Q: The target is the Saccharomyces cerevisiae protein EGO2: MEAEKQSDIKGTIAFDTHGNVIESTGVGSQRIEDIGDLSKVTLDAEGFAQVQGDSLLVHLYKRNDITLAVYTSAQ

The starting nanobody, numbered sequentially along its chain, is: QVQLVESGGGMVQPGGSLRLSCAASGFTDNPSLESWVRRAPGKGPEWVSTITDNGGLSYYADSVKGRFTISRDNAKNTLYLQMNSLKPEDTALYYCARKDYDSSRTSATEHWGQGTQVTVSS

Structure prediction before any mutation:
């Protein structure tokens, strides 16, 4: 088994309400331009949403005016 | 000032269970990702599991899915790893790690505990 197939998390982006990047890791570092679209996603009452892409699923979590985008493999 | 302290490690036979704890103190109430990472003898660090600070999203390495459960008790500010169906391959020093995100400082800071040993042998 290969390491990529054994990991849920492929990358992350953390950004503020102005779109400033706090941190990016893994595939998130090549996807900074996603912030514009991700900042517009409607979140549920607990601050969560998910966005399905072609090869990646993005889990969003927002608290204290910080959004965490967690990139995982699409299922 | 900030501190992560792991506990709950020990020796157990194959098929056994352990629950690890990681008590956090001194942290500002920021969004965070909290993880368990393990280091087996002669190997580099291996990511095990991650959870959001409010407990709503959790993620696992394939090698532990279905056997390990990550959870948090927000009132106690404590992270847990329930490990079931333990195998000799799970023998490792288990660390908790926490990455805090602070928009006022535009920063992400990573913190690690000192680890708790898990040994699975007959």
């Amino acid at each position: 088994m290969e390491a990529e197939k054994q990991s849920d998390i492929k990358g992350t982006i953390a950004f503020d309400t102005h779109g400033n990047v706090i941190e990016s890791t893994g595939v998130g570092s090549q996807r900074i331009e996603d912030i514009g679209d991700l900042s517009k996603v409607t979140l549920d009452a607990e601050g969560f949403a998910q966005v399905q892409g072609d090869s990646l699923l993005v889990h969003l979590y927002k608290r204290n005016d910080i959004t965490l985008a967690v990139y995982t493999s699409a299922q | 000032q900030v501190q992560l302290v792991e506990s709950g490690g020990g020796m157990v036979q194959p098929g056994g269970s352990l629950r690890l704890s990681c008590a956090a103190s001194g942290f500002t109430d920021n969004p965070s990702l909290e993880s368990w990472v393990r280091r087996a003898p002669g190997k580099g660090p291996e990511w095990v599991s991650t959870i959001t600070d409010n407990g709503g999203l959790s993620y696992y390495a394939d090698s532990v899915k279905g056997r390990f459960t990550i959870s948090r008790d927000n009132a106690k500010n404590t992270l847990y790893l329930q490990m079931n169906s333990l195998k000799p391959e799970d023998t490792a020093l288990y660390y908790c790690a926490r990455k805090d995100y602070d928009s006022s400082r535009t920063s992400a800071t990573e913190h690690w505990g000192q680890g708790t040993q898990v040994t699975v042998s007959s």

A: Every structure and outcome here is computed, so each verdict rests on a prediction rather than a measurement.

Q: What does D53L/N54D/K99Y do?

A: Binder Asp53 hydrogen-bonds to target Tyr61 and forms a salt bridge with Arg63. Asn54 rests against target Phe48 and Tyr61, and Lys99 pairs with target Glu23. The mutant is predicted to bind far worse, and it cannot be placed reliably on the target. Removing complementary charges is a plausible cause.

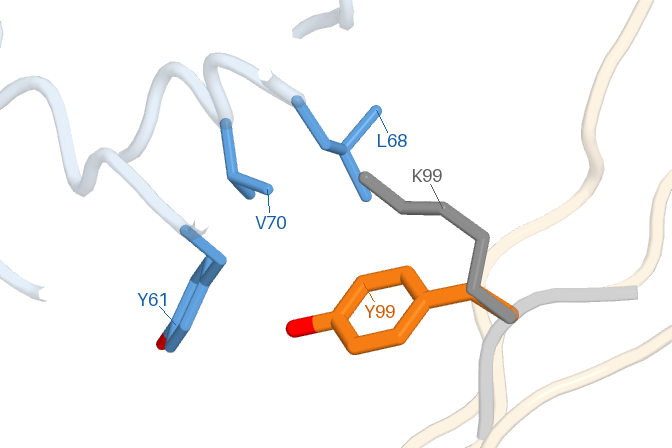
K99Y is shown with target Tyr61, Leu68 and Val70, with the old side chain gray, the new one orange and target residues blue. Dashes in these pictures mark polar contacts in a single prediction; the text goes by what most predictions agree on, which may be fewer bonds.

Q: What about D53I/Y59H/D102K?

A: Besides Asp53, this replaces binder Tyr59, which contacts target Ile9, His59, Val70 and Thr72, and Asp102, which grazes target Ile66. Computed binding goes down sharply. The pose shifts, Ile53 finds no steady partner, the binder's new histidine holds only target Ile9, and Lys102 stays peripheral. Losing both the acid and the larger ring probably matters.

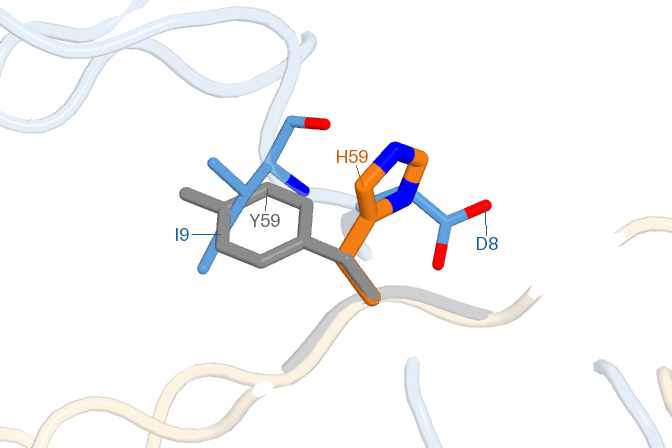
Y59H is shown with target Asp8 and Ile9, with the old binder overlaid on the new pose.

Q: And Y101V/D102M/T106I, in CDR3?

A: Binder Tyr101 lies against target Ala14, Glu23, Ile66 and Leu68. Asp102 is marginal, and Thr106 brushes target Val21 and Ile22. The predicted effect is strongly negative. Val101 reaches only target Ile22 and Ile66, Met102 has no lasting contact, and Ile106 meets target Asp16 and Ile22. A small valine likely cannot cover the surface that an aromatic ring does.

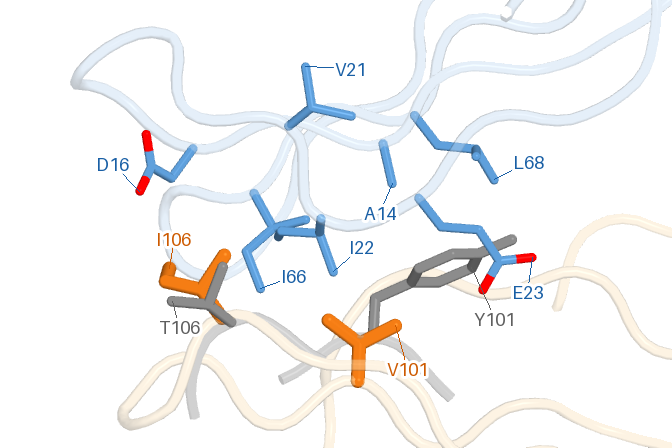
Y101V and T106I are shown with target residues including Asp16, Ile22, Glu23 and Ile66.

Q: How does D29Q/G56Y/K99H fare?

A: Binder Asp29 and Lys99 form salt bridges with target Arg63 and Glu23 respectively, while Gly56 skims target Phe48. Predicted binding is about the same. Gln29 has a backbone hydrogen bond with Arg63, His99 hydrogen-bonds to Glu23, and Tyr56 leans on target Glu46 and Phe48. These contacts may offset the lost charge pairs. The starting design remains the baseline.

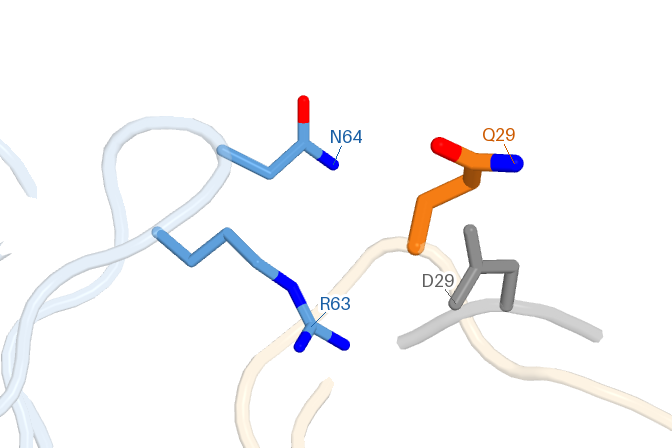
D29Q is shown with target Arg63 and Asn64.

Q: What happens with S107Y?

A: Binder Ser107 only grazes target Ile22. Computed binding holds steady. Tyrosine touches Ile22 just as lightly, suggesting that this position offers little to grip, and the edit is not kept.

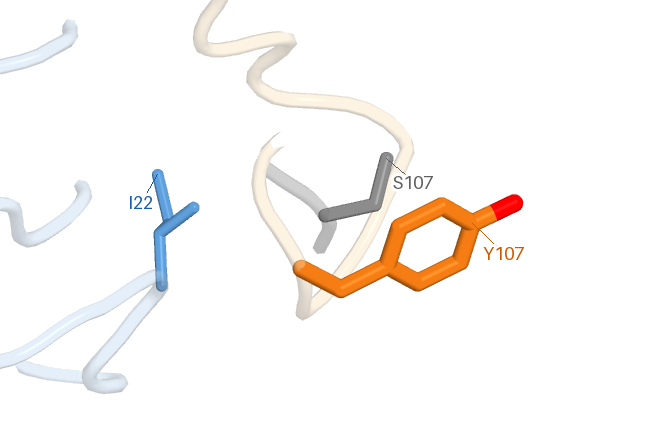
S107Y is shown with target Ile22.

Q: And with T52I/N54F/A108S?

A: Binder Thr52 touches target Tyr61, Asn54 touches target Phe48 and Tyr61, and Ala108 sits against target Glu23. The combination is predicted to diminish binding. In a shifted pose, Ile52 meets target Val70, Phe54 meets target Arg63, and Ser108 hydrogen-bonds to Glu23. The bulkier CDR2 side chains may not fit around Tyr61.

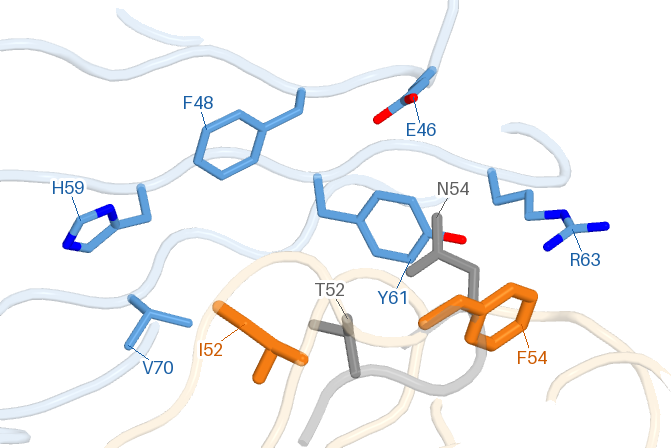
N54F and T52I are shown with target residues including Phe48, Tyr61, Arg63 and Val70.

Q: What does T106L do?

A: Binder Thr106 makes only glancing contact with target Val21 and Ile22. This edit is predicted to boost binding, and the mutant becomes the baseline. Leu106 settles against target Asn20, probably because its longer nonpolar side chain reaches further along that loop.

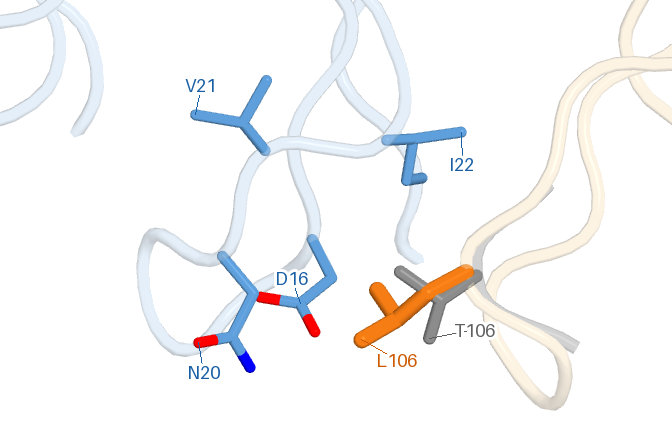
T106L is shown with target Asp16, Asn20, Val21 and Ile22.

Q: What comes of adding N30L/G56I/L57M?

A: Binder Asn30 has a backbone hydrogen bond with target Arg63, Gly56 skims target Phe48, and Leu57 rests on target Phe48 and His59. The predicted effect is neutral, so the baseline stays. Leu30 keeps the backbone bond, Ile56 reaches target Glu46, and Met57 retains leucine's partners. Binder Asp29 and Pro31 lose their hold on target Asn64, which may cancel any gain.

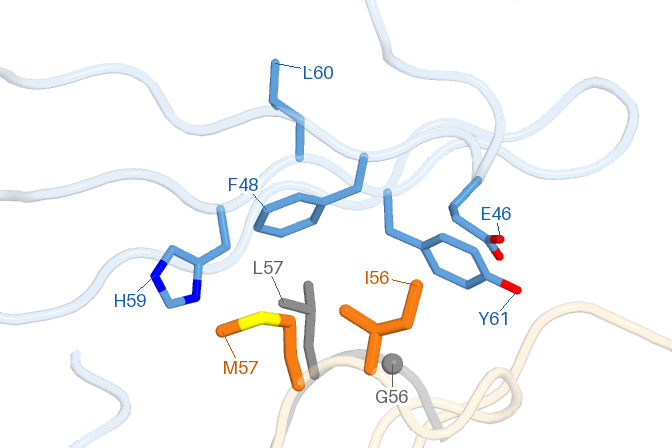
L57M and G56I are shown with target residues including Glu46, Phe48 and His59.

Q: How about T50M?

A: Binder Thr50 sits against target Ile9. The mutant is predicted to bind worse. Met50 still touches Ile9, but binder Trp47 no longer does, and binder Tyr59 loses its hydrogen bond to target His59. The longer side chain seems to crowd its neighbours.

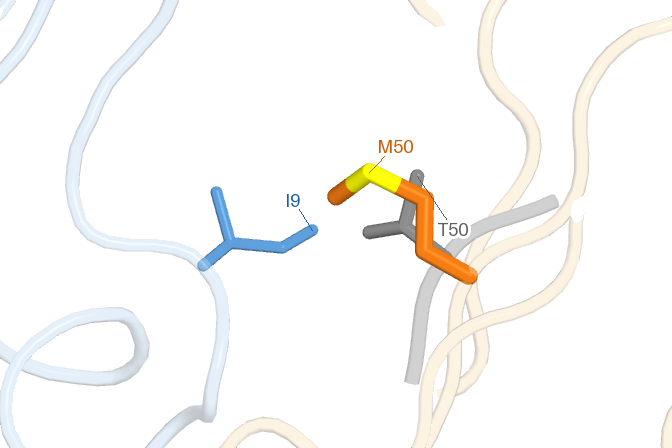
T50M is shown with target Ile9.

Q: What is the effect of P31M/S103A/L106P?

A: Binder Pro31 contacts target Arg63, Asn64 and Ile66, Ser103 touches that same isoleucine, and Leu106 meets target Asn20. Computed binding goes up slightly, and all three edits enter the baseline. Met31 spans target Tyr61, Arg63, Ile66 and Leu68, Ala103 keeps Ile66, and Pro106 merely brushes target Ile22. Flexible methionine may fill this largely nonpolar patch well enough to outweigh losing Asn20, though its share is not isolated.

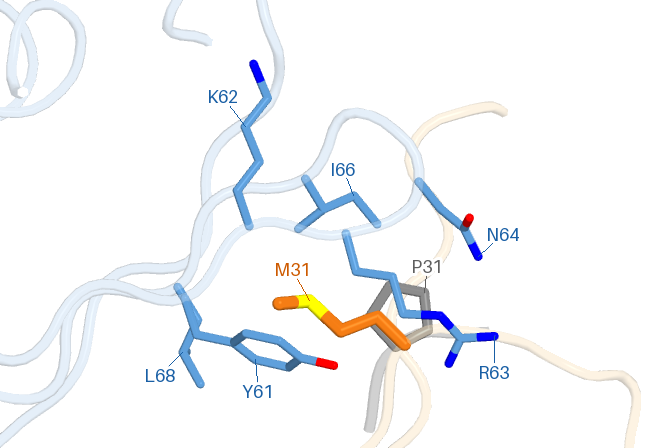
P31M is shown with target residues including Tyr61, Arg63, Ile66 and Leu68.

Q: And G56I/L57M/Y101F?

A: Binder Gly56 and Leu57 lie by target Phe48, while Tyr101 touches target Ala14 and Ile66 and now hydrogen-bonds to Glu23. The predicted effect is negative. Ile56 and Met57 add target Glu46 and His59 respectively, but Phe101 loses Glu23. The missing hydroxyl is a reasonable suspect, since phenylalanine has no side-chain donor to offer the acid.

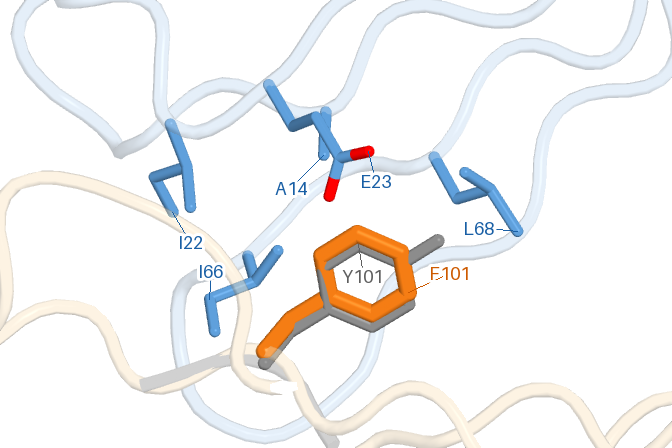
Y101F is shown with target residues including Ala14, Glu23 and Ile66.

Q: How does M31P/L57M/P106R compare?

A: Binder Met31 covers the patch around target Tyr61 and Leu68, Leu57 touches target Phe48, and Pro106 grazes target Ile22. Computed binding probably goes down, though the call is uncertain. Met57 adds target His59 and Arg106 reaches target Asn20, but Pro31 trades Tyr61 and Leu68 for target Asn64. That is consistent with methionine being useful at position 31.

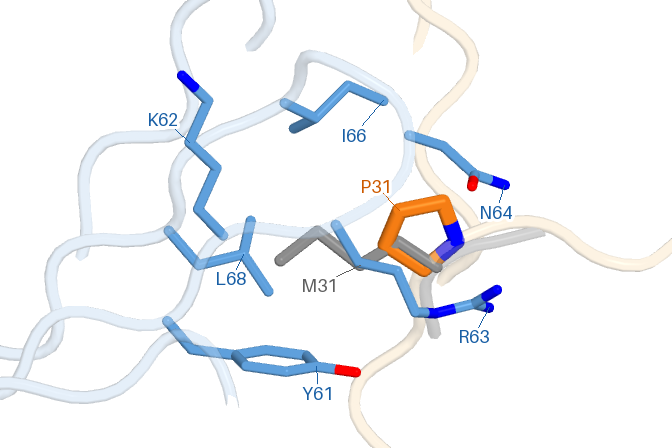
M31P is shown with target residues including Tyr61, Arg63, Asn64 and Leu68.

Q: What about N30E/L57F/S107V?

A: Binder Asn30 has its backbone bond with target Arg63, Leu57 rests on target Phe48, and Ser107 skims target Ile22. Predicted binding is essentially unchanged, and the baseline stands. Glu30 keeps the bond, Phe57 extends to target Gln50 and His59, and Val107 remains marginal. Position 30 may be tolerant because its bond does not need a particular side chain. The added ring contacts bring no evident net gain.

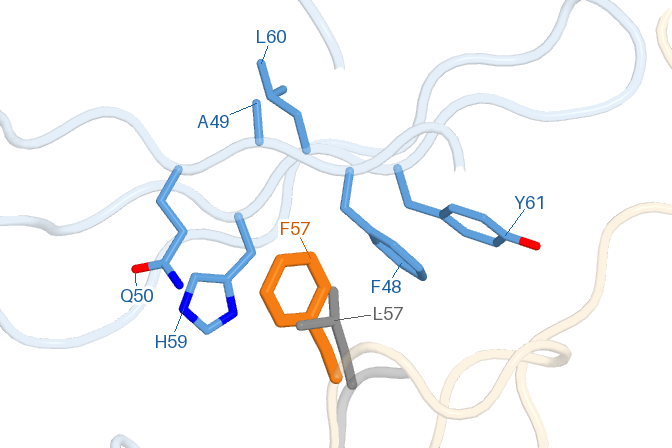
L57F is shown with target residues including Phe48, Gln50 and His59.

Q: What does T52M do?

A: Binder Thr52 lies against target Tyr61. The edit is predicted to diminish binding. Met52 keeps Tyr61 and adds target Phe48, so the contacts do not explain the drop. The site may simply suit a small polar residue.

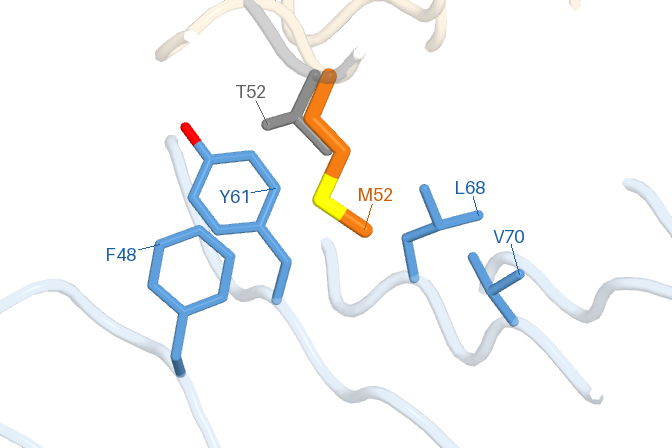
T52M is shown with target Phe48, Tyr61, Leu68 and Val70.

Q: How does G56I/L57M/P106L fare?

A: Binder Gly56 grazes target Phe48, Leu57 rests on it, and Pro106 hardly reaches target Ile22. This mutant is predicted to bind better and becomes the baseline. Ile56 meets target Glu46, Met57 covers target Phe48 and His59, and Leu106 regains target Asn20. Leucine likely contributes, since it helps alone in T106L and the other mutants carrying G56I/L57M show no gain. Binder Tyr101 loses target Glu23 here too, so that loss alone may not explain the Y101F mutant.

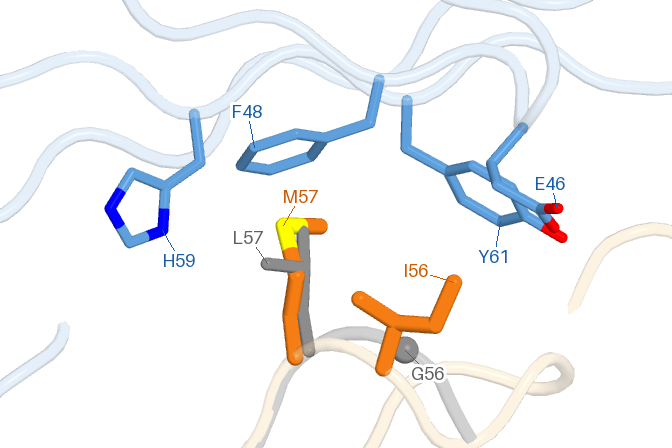
L57M and G56I are shown with target Glu46, Phe48, His59 and Tyr61.

Q: And the reversion A103S?

A: Binder Ala103 touches target Ile66. Computed binding scarcely moves. Serine makes the same contact, so either small side chain appears to fit, and alanine stays in the baseline.

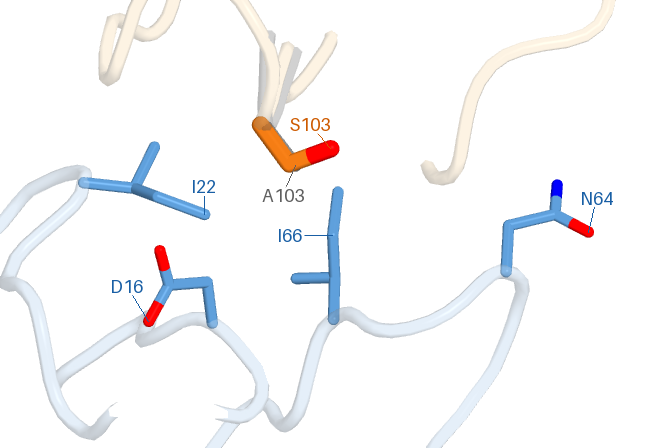
A103S is shown with target Asp16, Ile22, Asn64 and Ile66.

Q: What happens with D29W/T52L/Y59M?

A: Binder Asp29 pairs with target Arg63, and Thr52 touches target Tyr61. Tyr59 lies across target Asp8, Ile9, Val70 and Thr72 and hydrogen-bonds to target His59. The predicted effect is negative. Trp29 contacts target Arg63 and Asn64 without a salt bridge, Leu52 adds target Phe48, and Met59 gives up Asp8, Val70 and the hydrogen bond. Lost polar pairing and extra bulk at position 52 could both contribute.

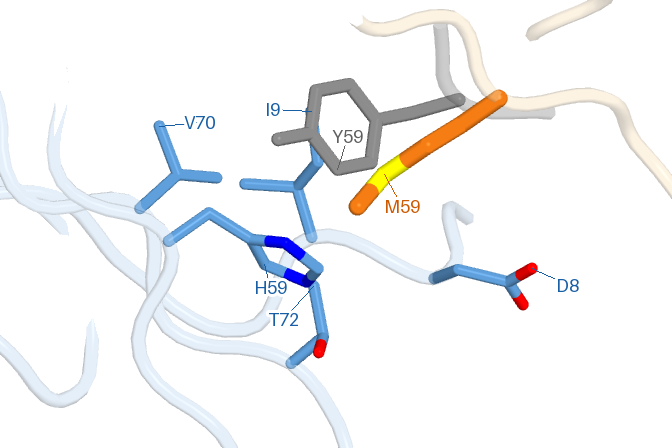
Y59M is shown with target Asp8, Ile9, His59, Val70 and Thr72.

Q: How about L33V?

A: Binder Leu33 rests against target Leu68. The mutant is predicted to bind worse. Val33 only just reaches Leu68, so the shorter side chain probably leaves a gap in this hydrophobic contact.

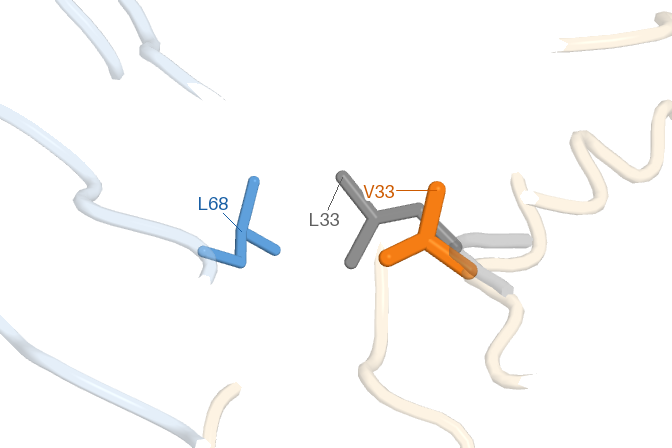
L33V is shown with target Leu68.

Q: Which design comes out best overall?

A: The one carrying P31M/G56I/L57M/S103A/T106L is predicted to bind far better than the start, with a confidently modelled interface. Its sequence is: QVQLVESGGGMVQPGGSLRLSCAASGFTDNMSLESWVRRAPGKGPEWVSTITDNGIMSYYADSVKGRFTISRDNAKNTLYLQMNSLKPEDTALYYCARKDYDASRLSATEHWGQGTQVTVSS

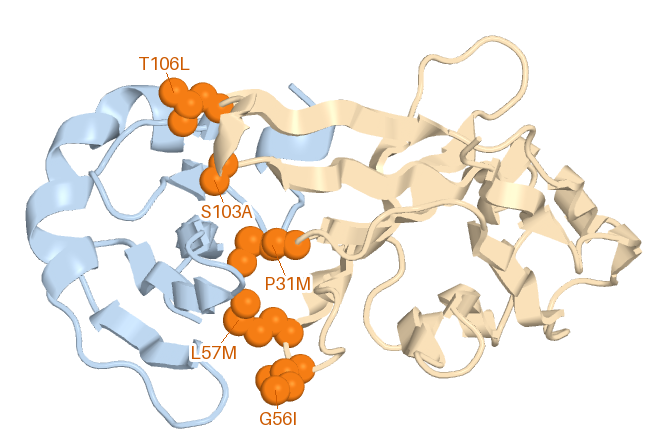
The final complex is shown with the target pale blue, the binder pale orange and the side chains that differ from the start as orange spheres.

Q: What does this target want from a binder?

A: The predictions favor nonpolar side chains with enough reach: binder Leu33 on target Leu68, Leu106 on target Asn20 and, less certainly, Met31 across target Tyr61, Arg63, Ile66 and Leu68. They also favor keeping binder Tyr59 against target Ile9 and His59, Tyr101 near target Ala14, and the acidic Asp53 beside target Tyr61 and Arg63, although that evidence comes from combined edits.

Binder Asp29 and Lys99 complement target Arg63 and Glu23, but polar substitutes are tolerated in one combination. Ile56 and Met57 fit around target Glu46 and Phe48 with no separately established benefit, and binder positions 30, 103 and 107 accept the alternatives tried.

The predictions argue against enlarging binder Thr50 or Thr52, shortening Leu33, making position 53 hydrophobic, or replacing Tyr59 or Tyr101. Extra contact alone is a poor guide, since a larger side chain can touch more of the target while computed binding goes down.